A histidine contacted by both CDR2 and CDR3 of the starting nanobody was the most distinctive residue of the binding site on the target, a DUF2019 domain-containing protein from Methylocystis. All structures and binding effects were computed with a predictive model, and none was measured.

Target sequence: MPAKKRSPFAWIIIERFRQSAKVADFGYQQEDHAMQLAGLRAVDRAAKQLDLVCGPDGRLELVPLLDDPDLSVAVFAAGYLVKRMPERALAVLNDIEQRGHVEVRMTAGSILRRYKKGELDM

Starting nanobody: QVQLVESGGGLVQAGGSLRLSCAASRRTFSISETAWFRQAPGKEREFVAKIYRKSGKATYGDSVKGRFTISRDNAEYLVYLQMDSLKPEDTAVYYCAAVEYNLYLDSPKGYEYWGQGTQVTVSS

Co-folded model of the target and the binder:
Amino acid sequence: MPAKKRSPFAWIIIERFRQSAKVADFGYQQEDHAMQLAGLRAVDRAAKQLDLVCGPDGRLELVPLLDDPDLSVAVFAAGYLVKRMPERALAVLNDIEQRGHVEVRMTAGSILRRYKKGELDM
Amino acid sequence: QVQLVESGGGLVQAGGSLRLSCAASRRTFSISETAWFRQAPGKEREFVAKIYRKSGKATYGDSVKGRFTISRDNAEYLVYLQMDSLKPEDTAVYYCAAVEYNLYLDSPKGYEYWGQGTQVTVSS
């Protein structure tokens, strides 16, 4: 992804993804169904908007988020990338599952299990 | 890994009550949510209620609020669904379901482990 001019909307969508992942994780931590649901829906919408705006590889705009210091962001980015770039995304998910806080470890574990079964819809 | 077994279904007259139980394997400590779903003939599985492992907080589907109560015991290996003021519309197979992290919330898709189901029939 070097040097090419990005869609003028990609950075807005990426930031929405980031913030929505944090909302989903905080909702989970608080066992707040409505907050968690709102976050999850917004994360999914942002990822799919990248596909629409930047073509079939638009989802790859999430790649820098794999290194986000907030593991709630990194875990969702990895989940939405794992079908497209499994080597790197799986490495991130396995790392988070081993060393993350309880909440992000459970998120990583669910993503990994569903991916392995061919049941991940992200 | 997690195995779920429902019990307590049966036939009851409208206005009556039943209590369903869901027993889980000893590895339930990684489970964050346990839920009940139901499926009436010709319909999709419908969310009924869930309970969070940490807080014991419960959430209910609109059609059962005020009539059904989900709870758990101290061992956290049993989850109950108390069904009061039953209506013929509550007739369905009731399924216990569980998950470590729910990626799809109230959808059946969000749950990784399922019991076999128990029939509840409410006669008018």

Numbering ran sequentially along each chain, without an antibody scheme. The histidine, target H33, lay in a mostly helical site with loop residues E31, D121 and M122. Each variant was made from, and compared with, the best design so far.

The first variant combined L103G and Y104S in CDR3. Binder L103 had packed against target S110 and I111, while Y104 lay against target R114 and D121 and hydrogen-bonded to the D121 backbone. The predicted interaction lost much of its strength, and the model could not place the binder reliably. Removing neighboring bulky side chains probably cost packing, and glycine may have loosened the loop.

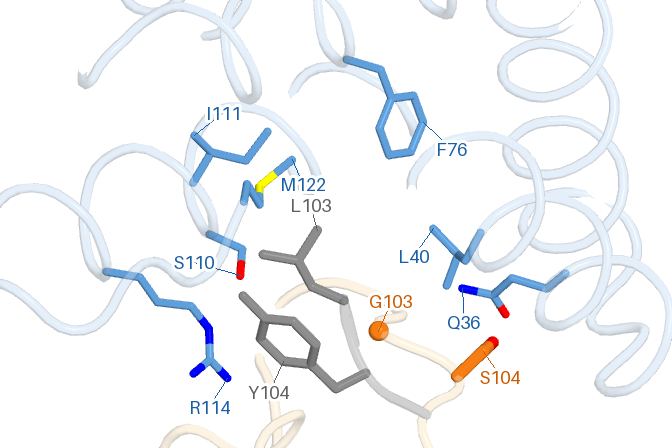
L103G and Y104S, overlaid on the earlier pose near target S110, I111 and R114, with old side chains gray, new ones orange and target residues blue. Throughout, dashed lines are the polar contacts of just the one model drawn; the text goes by what most predictions agree on, which may be fewer bonds.

Y52N, in CDR2, replaced a tyrosine that rested against target E31. The mutation was predicted to be highly unfavorable for binding. No dependable pose emerged, suggesting that a small amide could not substitute for the broad face of the ring.

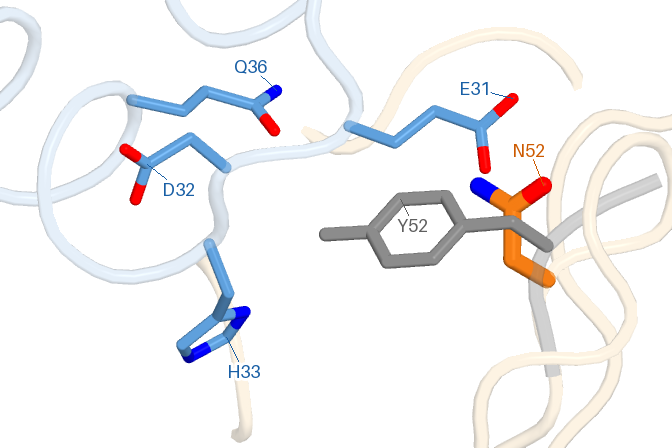
Y52N with target E31, D32, H33 and Q36.

Y101Q and Y104T changed two CDR3 tyrosines. Y101 had packed against target Y28, F76, M106 and T107, and Y104 against target R114 and D121. Introducing the pair left predicted affinity about the same, and it was not retained. Q101 gave up F76 but hydrogen-bonded to target Q36 and T107, whereas T104 only grazed target L37 and L40. The backbone of binder N102 also bonded to Q36. New polar contacts may have offset the lost aromatic packing.

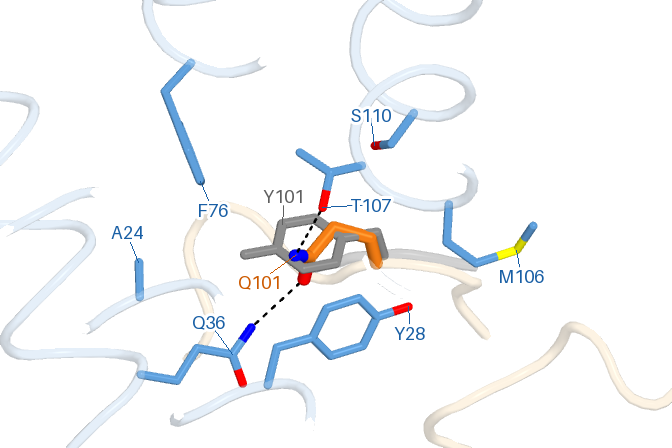
Y101Q with target Y28, Q36, F76, M106 and T107.

K54N altered a CDR2 lysine that packed against target E31, bonded to it through the backbone and formed a salt bridge with target E103. The model classed it as strongly affinity-enhancing, and it became the best design so far. N54 kept the E31 contacts without the salt bridge, and the N102 backbone bonded to target Q36. That bond had also appeared in the preceding, neutral variant, so the contacts did not fully explain the gain. A shorter, uncharged side chain may have fitted better beside E31.

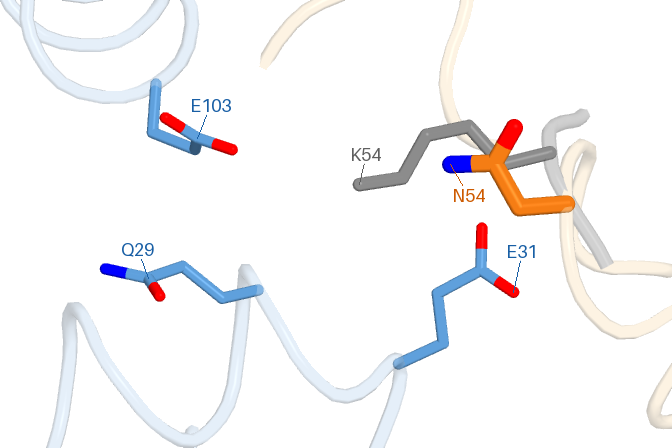
K54N with target Q29, E31 and E103.

Y104E and D106N were next applied to the K54N design. Y104 had contacted target R114 and D121, and binder D106 had hydrogen-bonded to target H33. The modelled interaction weakened sharply. N106 preserved the H33 bond, but E104 brought a negative charge close to D121, and binder K109 lost its salt bridge to that aspartate. Repulsion was a plausible cause, although removing the charge at 106 could also have contributed.

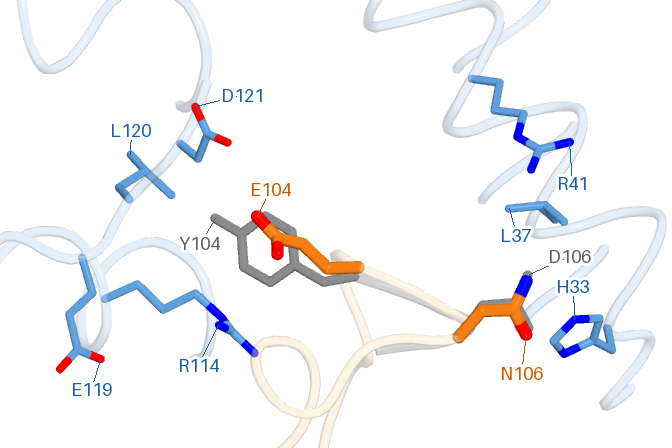
Y104E and D106N with target H33, R114 and D121.

Y101V and E112L replaced the tyrosine lying against target Y28, F76, M106 and T107 and a CDR3 glutamate paired with target R113. Together they were unfavorable for predicted binding. V101 reached only Y28 and T107, L112 packed against target R114 in place of the salt bridge, and binder S32 lost contact with Y28. Binder L103 newly touched target M122, apparently too little to compensate.

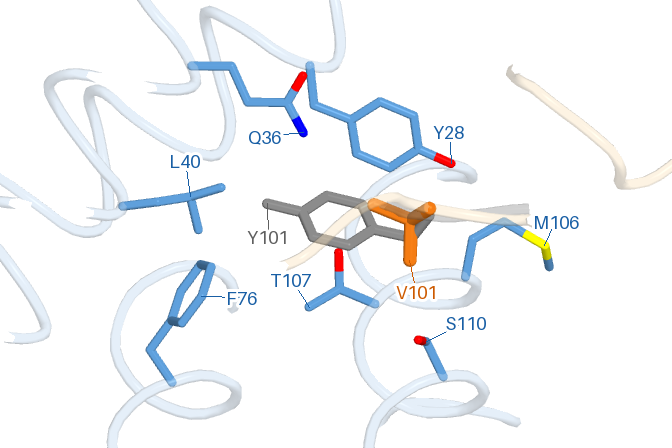
Y101V with target Y28, F76, M106 and T107.

Y101F and D106T removed the hydroxyl from that same tyrosine and replaced the aspartate bonded to target H33. Introducing them greatly lowered predicted affinity. F101 kept the tyrosine's contacts, but T106 scarcely reached H33. Binder Y52 gained contacts with target H33 and Q36, while N102 lost its Q36 bond and L103 its packing on target S110. With the ring's contacts intact, D106T seemed the likelier cause, though it was not tested alone.

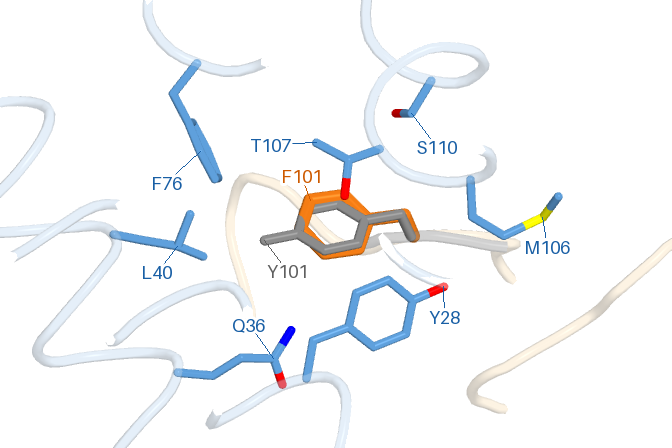
Y101F with target Y28, F76, M106, T107 and S110.

D106A and G110N again changed the partner of target H33, along with a CDR3 glycine whose backbone bonded to target R114. The pair was computed to be strongly affinity-reducing, and no trustworthy pose was obtained. An alanine side chain cannot hydrogen-bond, and asparagine may have disturbed a backbone shape that suited glycine.

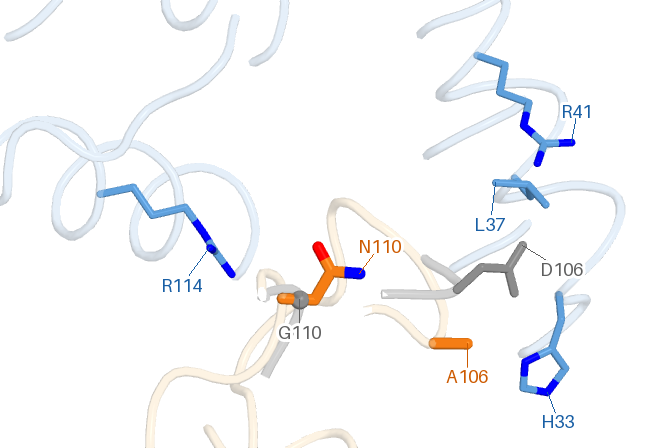
D106A and G110N with target H33, L37, R41 and R114.

Y52T exchanged the ring against target E31 for a small hydroxyl-bearing side chain. The predicted interaction lost strength. T52 nevertheless packed against E31 and hydrogen-bonded to it, the backbone of binder R53 also bonded to E31, and L103 reached target M122. These additions did not explain the loss, but, as with Y52N, it suggested that ring bulk mattered more than polarity here.

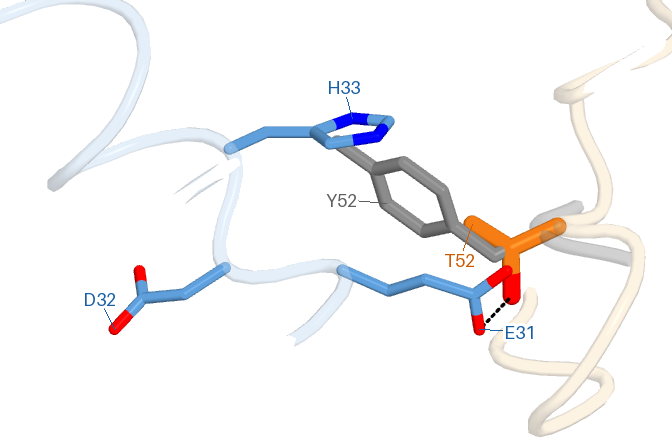
Y52T with target E31, D32 and H33.

E100F and L105I were both in CDR3. E100 had formed a salt bridge with target R113, packed against M106 and bonded through its backbone to Y28, while binder L105 lay among target H33, Q36, L37 and L40. The combination was predicted to be very unfavorable for binding. Both new residues kept the same neighbors, but F100 could only pack against R113. The missing charge pair was the evident difference, although isoleucine's branching may also have fitted poorly.

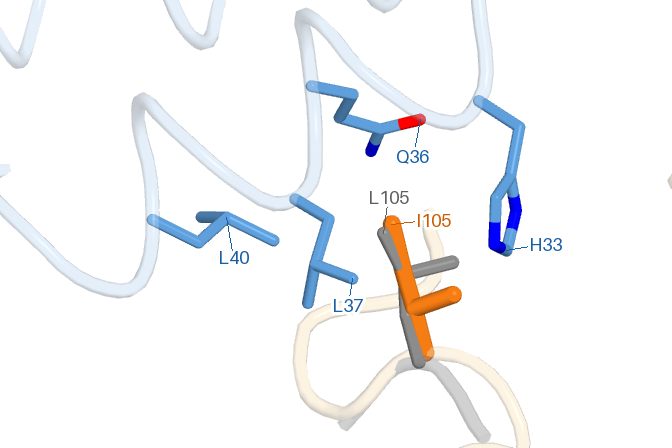
L105I with target H33, Q36, L37 and L40.

Y52W enlarged the ring lying against target E31. Introducing it kept predicted affinity about level, so tyrosine was retained. W52 maintained the E31 packing and extended to target Y28. Tolerance of tryptophan, unlike asparagine or threonine, supported a preference for an aromatic side chain.

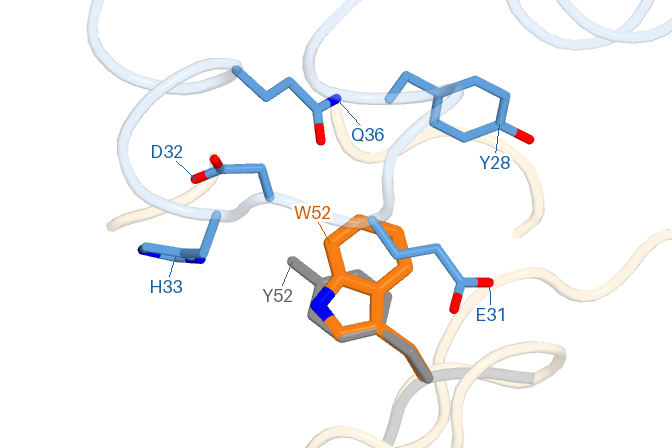
Y52W with target Y28, E31 and H33.

F29G and L103W changed a CDR1 phenylalanine without persistent target contact and the leucine against target S110 and I111. The model classed the pair as affinity-enhancing, and it became the best design so far. W103 kept the leucine's partners, extended to target L40, F76, T107, R114 and M122, and hydrogen-bonded to S110. Y101 lost its backbone bond to S110, and Y104 loosened from target D121. The indole probably filled a largely hydrophobic pocket more completely. G29 remained away from the target, but an indirect contribution could not be excluded.

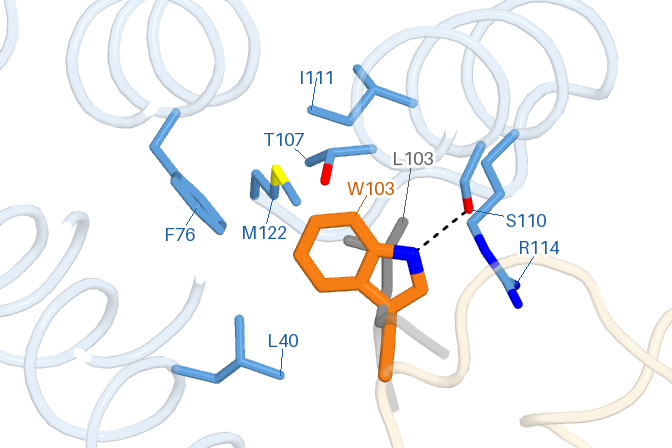
L103W with target L40, F76, T107, S110, I111, R114 and M122.

Y52I and L105V were made on this new background, where Y52 packed against target E31 and hydrogen-bonded to H33, and L105 lay against target H33 and L37. The interaction was predicted to be far weaker. The binder adopted a different pose, with I52 against target E119 and V105 against target Y28. Shrinking both side chains around H33 may have removed support for the original orientation.

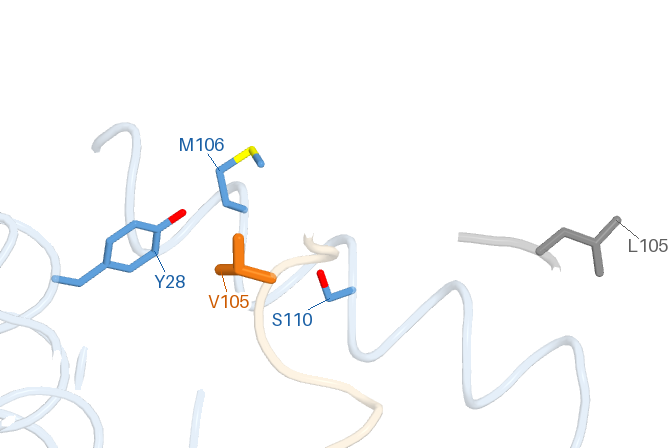
L105V with target Y28, M106 and S110, the old binder superimposed on the new pose.

N54S and Y104W replaced an asparagine that now bonded to target E31 through both backbone and side chain, and a tyrosine only lightly touching target H33, L37, R114 and D121. The pair was strongly unfavorable for modelled binding. S54 kept just the backbone bond, and W104 made only glancing contacts. Serine may have been too short to engage E31 fully, though the tryptophan could have shared responsibility.

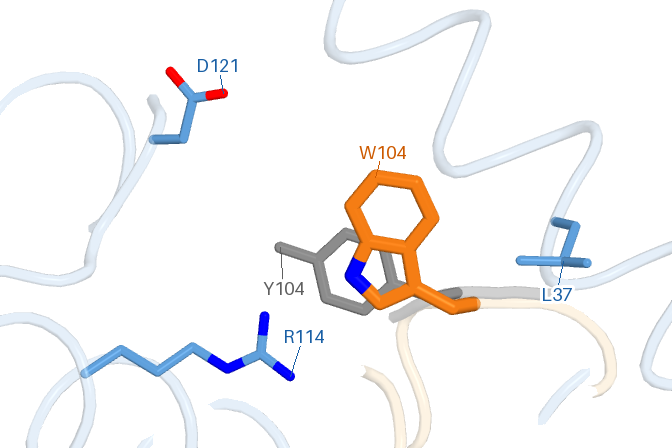
Y104W with target L37, R114 and D121.

S30F and L105Y enlarged a CDR1 serine against target M106 and the leucine against target H33 and L37. Introducing them lowered predicted affinity steeply, and the binder could not be positioned with confidence. Either ring may have crowded the interface, but without a pose this remained conjecture.

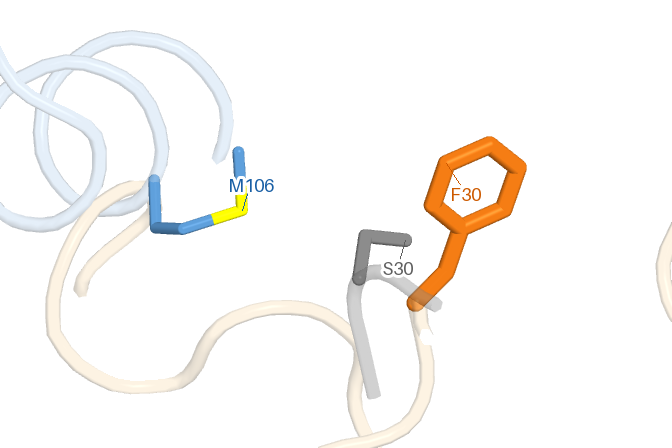
S30F, overlaid on the earlier pose, with target M106.

The best design overall carried F29G, K54N and L103W. It had a confidently modelled interface and was predicted to bind far better than the starting nanobody.

Final nanobody: QVQLVESGGGLVQAGGSLRLSCAASRRTGSISETAWFRQAPGKEREFVAKIYRNSGKATYGDSVKGRFTISRDNAEYLVYLQMDSLKPEDTAVYYCAAVEYNWYLDSPKGYEYWGQGTQVTVSS

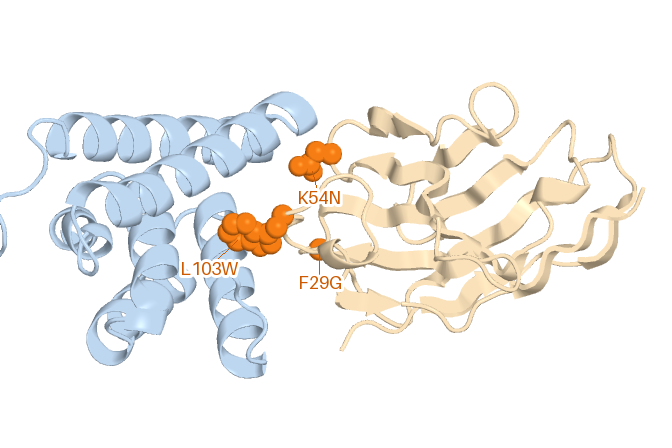
The final complex, with the target pale blue, the binder pale orange and side chains differing from the start as orange spheres.

Taken together, the predictions favored a binder that engaged target E31 and H33 with CDR2 and packed CDR3 against the helices. The clearest preferences, drawn from single mutations, were asparagine over lysine at binder position 54 and an aromatic ring at 52, supported in the final model by binder S55 bonding to E31 and K50 to H33. Paired mutations favored, less certainly, tryptophan at 103 in the pocket lined by target L40, F76, I111 and M122, leucine at 105 against H33 and L37, aspartate at 106, and glutamates at 100 and 112 opposite target R113. Position 101, against target Y28, M106 and T107, suited tyrosine and tolerated glutamine alongside Y104T. The predictions argued against small or aliphatic residues at 52 and, in the combinations tested, against glycine at 103, an acid at 104 near target D121, and hydrophobic replacements for the partners of R113.